Side-chain changes in a minibinder directed at a CheW-like domain

The starting design was a helical minibinder of 72 residues, modelled with its first two helices lying against a CheW-like domain-containing protein from Crocosphaera.

Target sequence: MSTTETSSLSRLEELLPQLFETPQIQGEPYLRCQLTPEINGLVSMEFVRESLLVPGEQVTFLPNMSSFVMGLITSRDRVFFVIDLPHLLGLTSPCPLLQTYQMIVIRTSSLMSQTNNKELFLGLAVPRIQGVIRVISEERETPQKDLPESLLPFIQETLKEGDNTLPILNLINIVQKVAEN

Starting binder sequence: MNVFDILDLIQDAIEEIVDARGDDDDDDDDEEIARIVVRLFAKALARANDPEDFVAEVAEAVREAKRRFLRR

Computed backbone of the complex, before any changes:
């Protein structure tokens, strides 16, 4: 009995450094999100500022914008455009205002050839934010034909997830599409 | 002018008004200012029928926001 308890305590003491160390994280982190019921996508966490649940009433509609520009939101002293991401990617028709949106807020300064000082943000509205996964270089593949043609210009790379293909979204091309409008 | 140029104009207007008030006002005031500026810009965008009108309507929206919050 005491040998068993001592062995259990010794095992805990052996594991304690692992519990309190920064874990040895393998792979780069990506935010997994739903784009359509059939298609999910990955957004590099390098560019993600935060994720939000936003009441639809807080989105100020703007007329005469591209159909994927849903409007503006305010958060304290900052303003973001809200982008209908599945629609921008050519996967869906324009989404009407809902009671709430799930939104991925991204930094844009390193994604644009821009003049400098001011960090601007975009809100990417998606049906569902699913969580963070880690991707190793060996898992990455070139884009595959099994995805819709409209999505292909916005795919950086793909992964296999079981029998499904999981695109890593090209945020540079997404931000460029927004900037052209 | 693109979406980011519009965003930059709105953000600059908010910052200018907040800075010019010069008070130790709370974050609640800043958020109210931001909301009003956004609504004025949205109204200006709705009124504009072509690019020339857009510039004029945005300039008027900025002037109106300053008049409401900068009483001198």
């Amino acid at each position: 009995m005491s040998t068993t308890e001592t062995s259990s305590l010794s095992r805990l003491e052996e594991l304690l450094p692992q519990l309190f160390e920064t874990p040895q994280i393998q792979g780069e982190p990506y935010l997994r999100c739903q784009l359509t019921p059939e298609i999910n996508g990955l957004v590099s966490m390098e560019f993600v500022r935060e994720s939000l649940l936003v009441p639809g009433e807080q989105v100020t509609f703007l007329p005469n914008m591209s159909s994927f520009v849903m409007g503006l939101i305010t958060s304290r002293d900052r303003v973001f455009f809200v982008i209908d991401l599945p629609h921008l990617l050519g996967l869906t028709s324009p989404c009407p205002l809902l009671q709430t949106y799930q939104m991925i807020v991204i930094r844009t300064s390193s994604l644009m050839s821009q003049t400098n000082n001011k960090e601007l943000f975009l809100g990417l509205a998606v049906p569902r934010i699913q969580g963070v996964i880690r991707v190793i270089s060996e898992e990455r593949e070139t884009p595959q034909k099994d995805l819709p043609e409209s999505l292909l210009p916005f795919i950086q790379e793909t992964l296999k997830e079981g029998d499904n293909t999981l695109p890593i979204l090209n945020l540079i091309n997404i931000v460029q599409k927004v900037a052209e409008n | 002018m693109n979406v980011f140029d519009i965003l930059d104009l709105i953000q600059d207007a908010i910052e200018e008004i907040v800075d010019a008030r010069g008070d130790d006002d709370d974050d609640d005031d800043d958020e109210e200012i931001a909301r009003i500026v956004v609504r004025l810009f949205a109204k200006a965008l709705a009124r504009a029928n072509d690019p020339e009108d857009f510039v004029a309507e945005v300039a008027e929206a900025v002037r109106e926001a300053k008049r409401r919050f900068l009483r001198r």

On the binder's first helix, Val3, Phe4 and Leu7 covered a hydrophobic surface that included the target's Val79, Phe81, Leu120 and Val178, while Asp8 and Asp12 formed salt bridges with the target's Lys118. The second helix ran past the target's Arg76, Thr74 and Leu62. All structures and outcomes described here were computed, and none has experimental support. Each mutant was made from the best design so far and compared with it.

Carrying Q11R and E31W, the modelled complex appeared less stable than the starting design. Arg11 exchanged the glutamine's hydrogen bonds to the target backbone at Asp77 and Val79 for bonding at Glu119, while Trp31 spread over the target's Thr74, Ser75 and Arg76. Losing the glutamine's anchorage was a plausible cost, although the mutations were not separated.

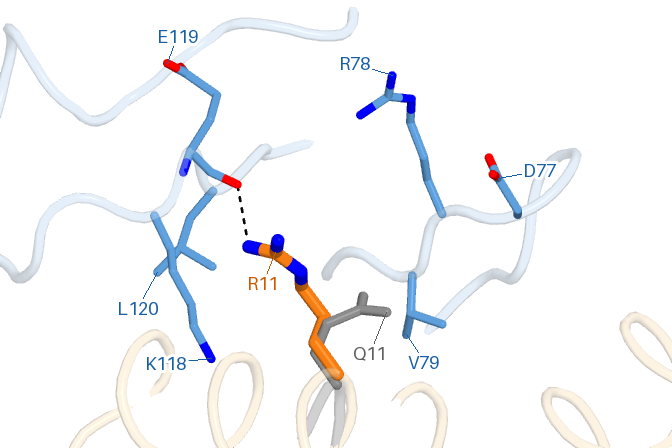
Q11R, with the old side chain in gray, the new one in orange and target residues including Asp77, Val79 and Glu119 in blue. The close-ups each come from a single predicted structure, whose polar contacts are dashed; a bond that most other predictions lack is treated as absent in the text.

F54M in the binder was expected to raise affinity, and this mutant became the best design so far. Neither side chain at this third-helix position touched the target steadily. Elsewhere, binder Arg35 reached target Thr74 and binder Ile6 left target Met65, shifts that did not explain the gain.

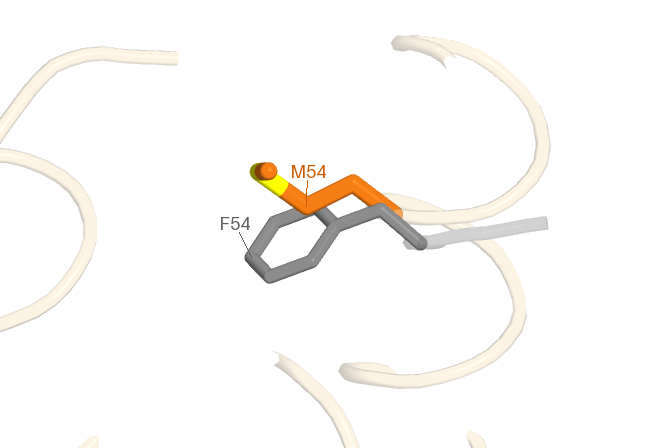
F54M, with no target residue close enough to be drawn.

The E15R/D27L mutant was predicted to bind about as well as the best design so far, and was not kept. Glu15 had only grazed the target's Lys118, and neither new residue made a lasting contact, so there was apparently little to lose.

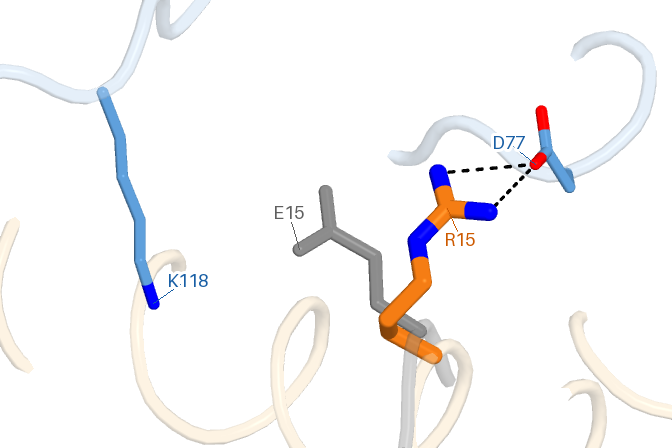
E15R with the target's Asp77 and Lys118.

With F4L, I6M and R35Y, predicted affinity decreased. Leu4 lost the phenylalanine's contacts with the target's Thr108, Val175 and Val178. Met6 still met the target's Phe81, and Tyr35 only brushed its Thr60 and Thr74. Poorer filling around position 4 may have contributed, but any of the mutations could have been responsible.

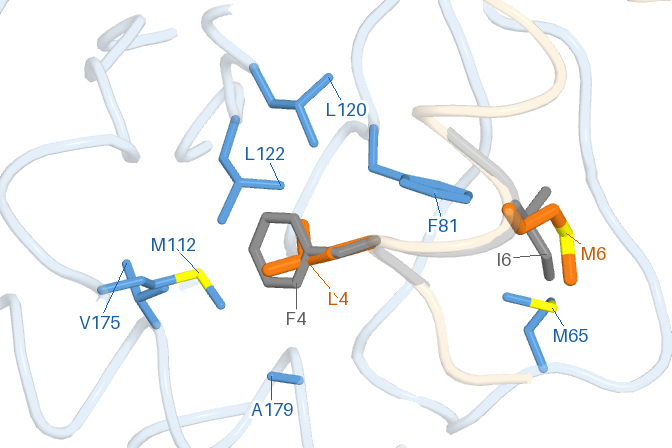
F4L and I6M among target residues including Phe81, Met112, Leu122 and Val175.

F4M was evaluated alone, and the prediction was neutral, so Phe4 stayed. Methionine gave up the same contacts as leucine had, but also reached the target's Leu120. An aromatic ring thus seemed dispensable when a long, flexible hydrophobic side chain took its place.

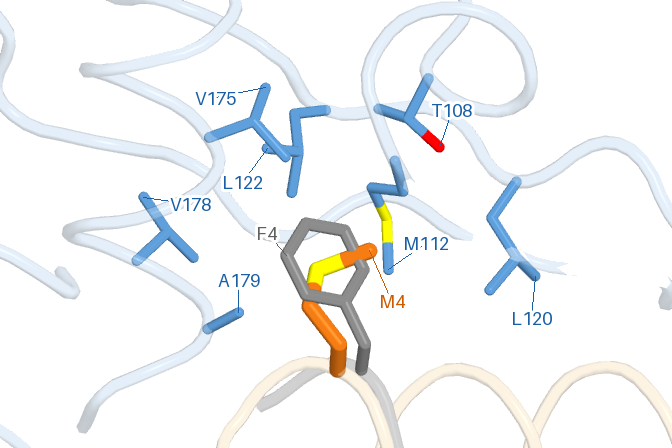
F4M with target residues including Met112, Leu120, Leu122 and Ala179.

Against the target, the A34F mutant was predicted to perform worse than the best design so far. The ring kept the alanine's contact with target Thr74 and added Val79, while the binder's Arg35 and Val38 withdrew from Thr74. These changes gave no clear explanation, but added hydrophobic bulk evidently did not help.

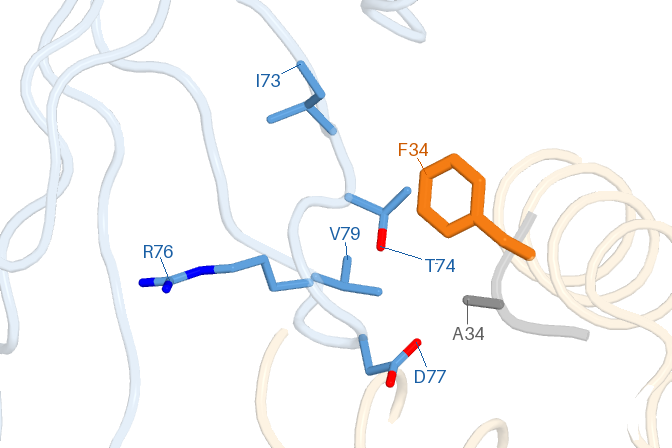
A34F beside the target's Thr74, Arg76, Asp77 and Val79.

Carrying L7F and A42S, the complex appeared less stable in the model. Phe7 lost the leucine's contact with target Phe80, and binder Val38 came away from target Thr74 and Val79. Ser42 gained a hydrogen bond to the target backbone at Phe61, which may have been outweighed by a poorer fit of the ring.

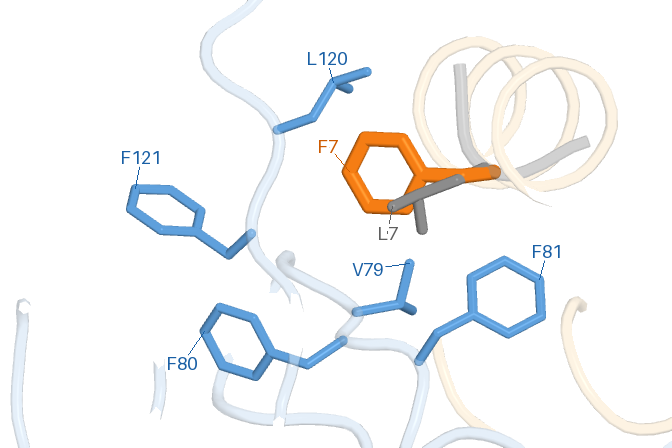
L7F against the target's Val79, Phe80, Phe81 and Leu120.

D8E, E32H and A34R together were expected to raise affinity, and all were carried forward. The longer Glu8 hydrogen-bonded to the target's Asn116 and lay against Lys118, where aspartate had by then made only glancing contact. Arg34 reached the target's Asp77 and bonded to the backbone of Arg76, while His32 made no stable contact. Binder Arg35 and Val38 again left target Thr74, so that loss was tolerable. The new polar contacts probably helped, though their shares were unknown.

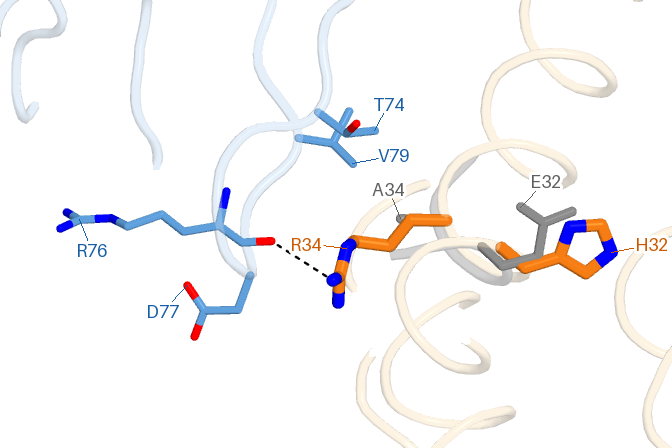
A34R and E32H, with the target's Thr74, Arg76, Asp77 and Val79.

The L45A mutant was predicted to bind less avidly than the best design so far, and was set aside. Alanine gained a backbone hydrogen bond to the target's Asn64 but lost the leucine's contact with Leu62. Binder Glu8 also slipped from target Lys118, so the cost need not have been local.

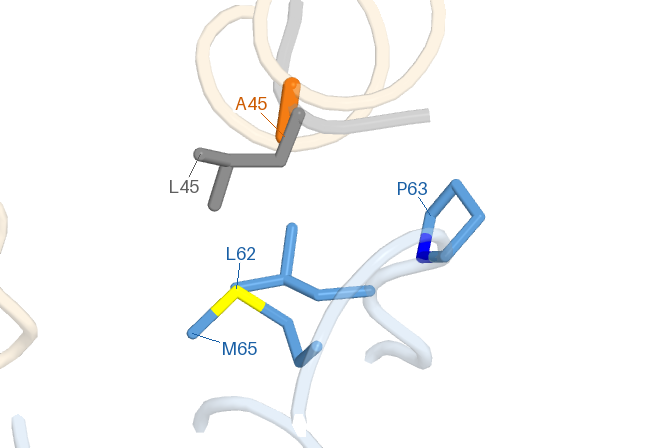
L45A near the target's Leu62, Pro63 and Met65.

With E15D and F41V, predicted affinity increased, giving a new best design so far. Asp15 preserved a salt bridge that Glu15 had by now formed with target Lys118, and Val41 lightly touched target Leu72. The benefit may have been indirect, since binder Val3 gained a backbone hydrogen bond with target Ala179, replacing that of binder Asn2, and Glu8 bonded to the target backbone at Asn117.

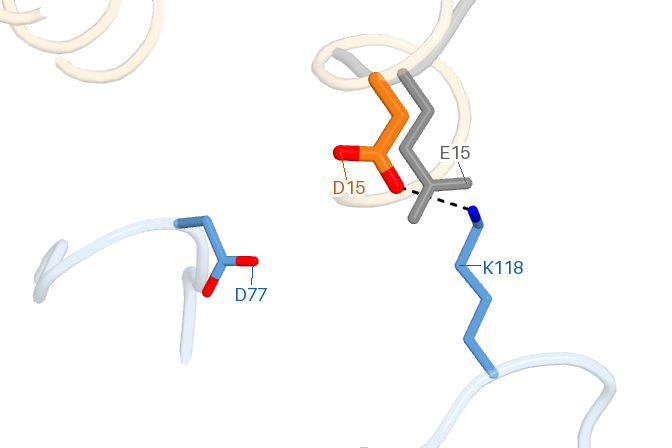
E15D with the target's Asp77 and Lys118.

D12E and I14M were evaluated together, and the prediction was neutral, so neither was retained. Glu12 stayed against the target's Lys118 but lost the salt bridge, while Met14 added the target's Thr74 to the existing contact with Val79. The effects may have cancelled, or both may have been small.

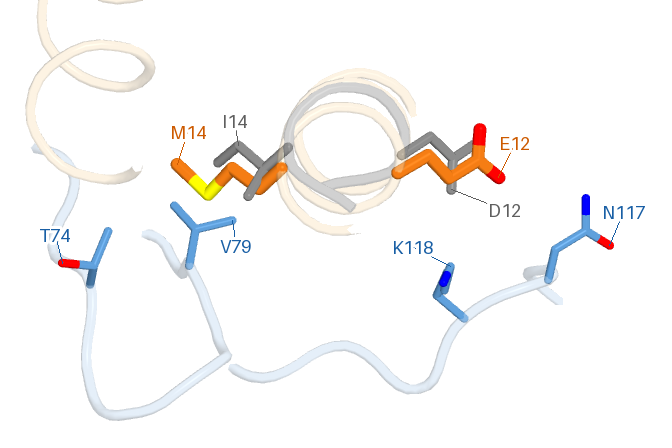
I14M and D12E with the target's Thr74, Val79, Asn117 and Lys118.

Against the target, the V3I/L45A mutant was predicted to perform better, and it became the best design so far. Ile3 kept the valine's contacts and extended to the target's Met65 and Val69, as suits a slightly larger hydrophobic side chain. Ala45 this time rested against target Leu62 and Pro63 and kept the backbone bond to Asn64. The earlier result for L45A pointed toward Ile3 as the source of the gain, but the background had changed in between.

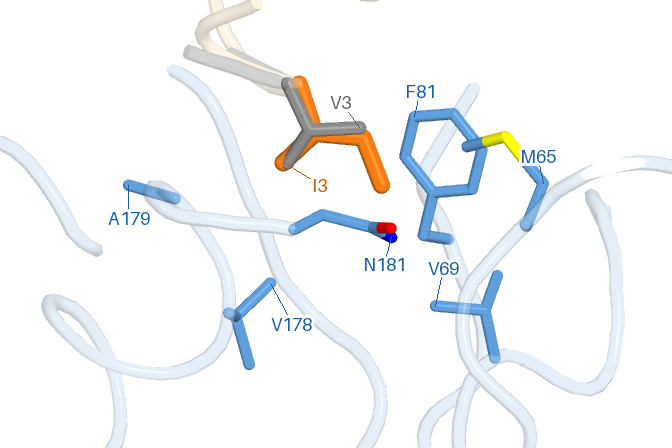
V3I among the target's Met65, Val69, Phe81, Val178 and Ala179.

Carrying E31Q and R39D, the modelled complex appeared as stable as the best design so far, which was left unchanged. Gln31 preserved the glutamate's hydrogen bond to target Thr74 and added bonding to the backbone of Arg76. Asp39 only skimmed target Thr60, which may explain why the charge reversal was tolerated.

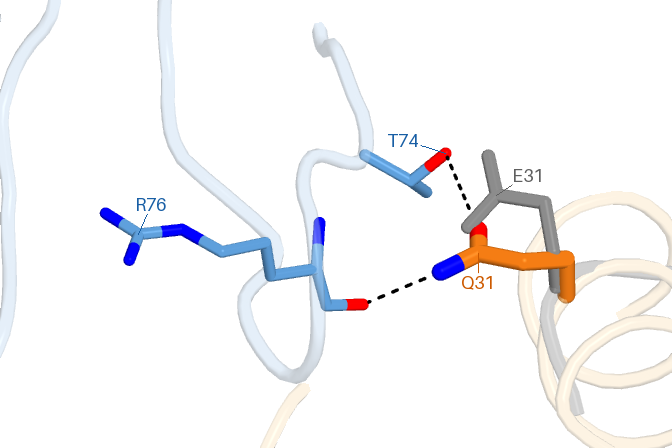
E31Q beside the target's Thr74 and Arg76.

E31Q and R35Q in the binder were expected to leave affinity intact, and were not adopted. Gln31 again bonded to the target's Thr74, and Gln35, like the arginine, scarcely reached it. Position 31 therefore seemed not to need a negative charge.

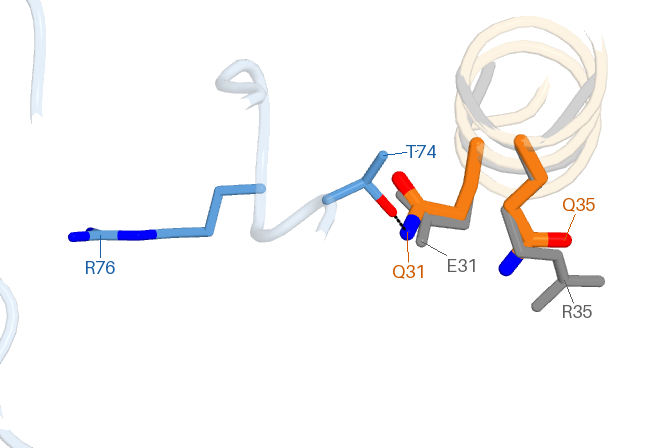
E31Q and R35Q with the target's Thr74 and Arg76.

The A48M mutant was expected to bind less avidly than the best design so far. In the loop after the second helix, Ala48 had hydrogen-bonded through its backbone to the target's Asn64. Methionine lost that bond, and binder Met54, which had come to touch Asn64, also moved away. The larger side chain may have unsettled the loop.

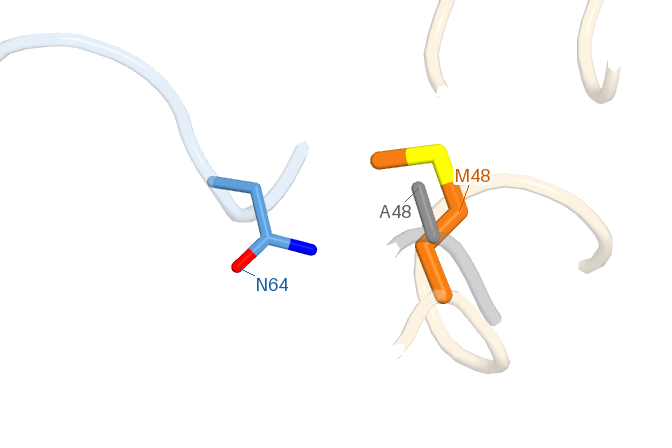
A48M next to the target's Asn64.

With E8R and A48D, predicted affinity decreased. Asp48 kept the backbone bond to target Asn64, but Arg8 abandoned the glutamate's hydrogen bonds to the target's Asn116, Asn117 and Lys118 and lay against Leu120. Binder Asp12 also lost its salt bridge with Lys118. A positive charge beside that lysine was the likelier cause, although it was not tested alone.

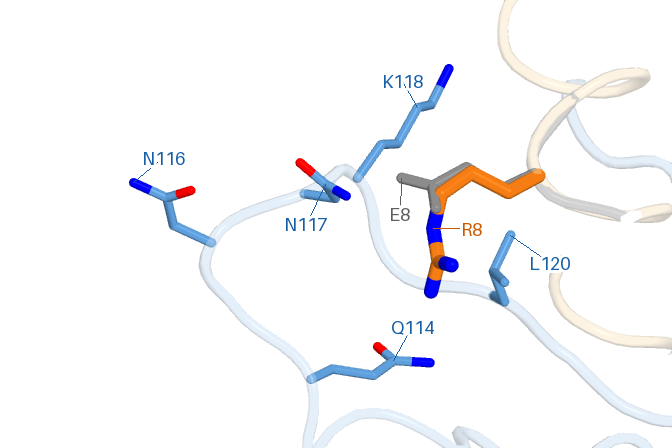
E8R with target residues including Asn116, Asn117, Lys118 and Leu120.

I10D and A45L were evaluated together, and the prediction was unfavorable. Asp10 placed a charge near the target's hydrophobic Leu72 and Val79 and largely lost the isoleucine's contact with the latter, which was probably costly. Leu45 retained target Leu62 but gave up Pro63 and the bond to Asn64, and may have shared the blame.

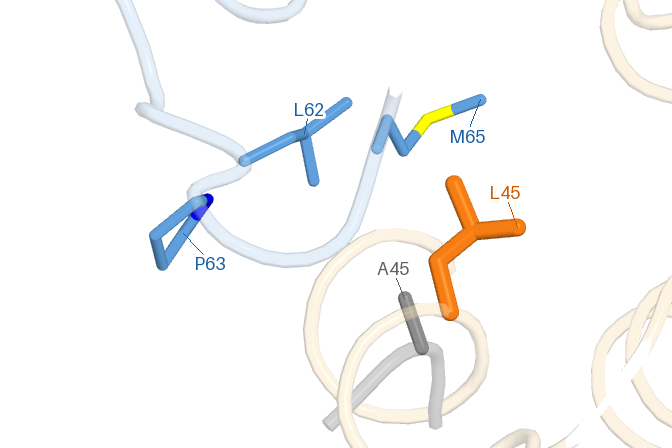
A45L near the target's Leu62, Pro63 and Met65.

Against the target, the L7G/I10L mutant was predicted to perform worse than the best design so far. Glycine, which has no side chain and tends to weaken helices, largely vacated the surface formed by the target's Val79, Phe80, Phe81 and Leu120. Leu10 shifted from target Val79 to Leu72, and binder Ile3 lost its backbone bond with target Ala179. Removing the central leucine seemed the more damaging mutation.

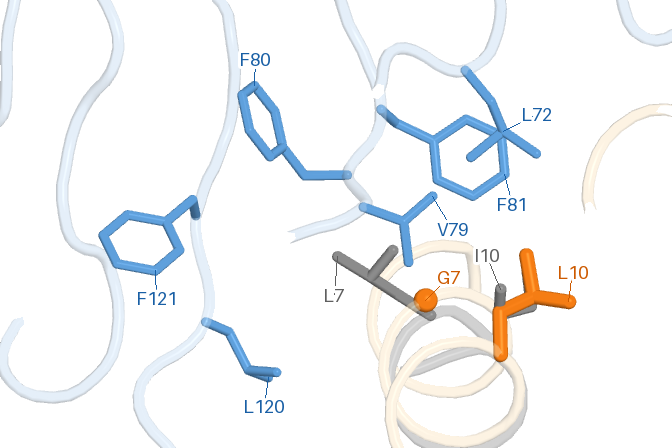
L7G and I10L with target residues including Leu72, Val79, Phe81 and Leu120.

The best design overall thus carried V3I, D8E, E15D, E32H, A34R, F41V, L45A and F54M. It was predicted to bind far better than the starting design, and its interface was modelled with confidence.

Final binder sequence: MNIFDILELIQDAIDEIVDARGDDDDDDDDEHIRRIVVRLVAKAAARANDPEDMVAEVAEAVREAKRRFLRR

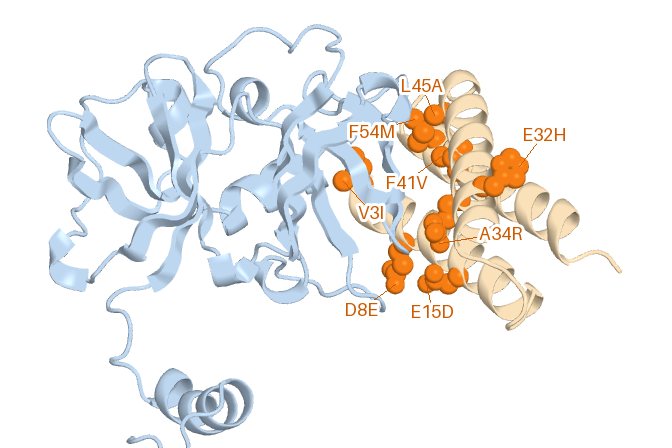
The final complex, with the target in pale blue, the binder in pale orange and side chains differing from the start as orange spheres.

The predictions favored a hydrophobic face on the binder's first helix, with isoleucine at position 3, phenylalanine or methionine at 4, leucine at 7 and isoleucine at 10, covering the target around Val79, Phe81, Leu120 and Ala179. Beside it they favored Gln11 for bonding to the target backbone, and acidic residues at 8, 12 and 15 facing the target's Asn116 to Lys118 loop. Along the second helix and the following loop, the preferred binder had glutamate or glutamine at 31, arginine at 34 and valine at 38, with alanines at 45 and 48 bonding through their backbones to target Asn64, although the preference at 45 depended on context.

The predictions disfavored phenylalanine at binder position 34 and methionine at 48. Less certainly, because these came with other mutations, they also disfavored arginine at 8 or 11, aspartate at 10, and glycine or phenylalanine at 7.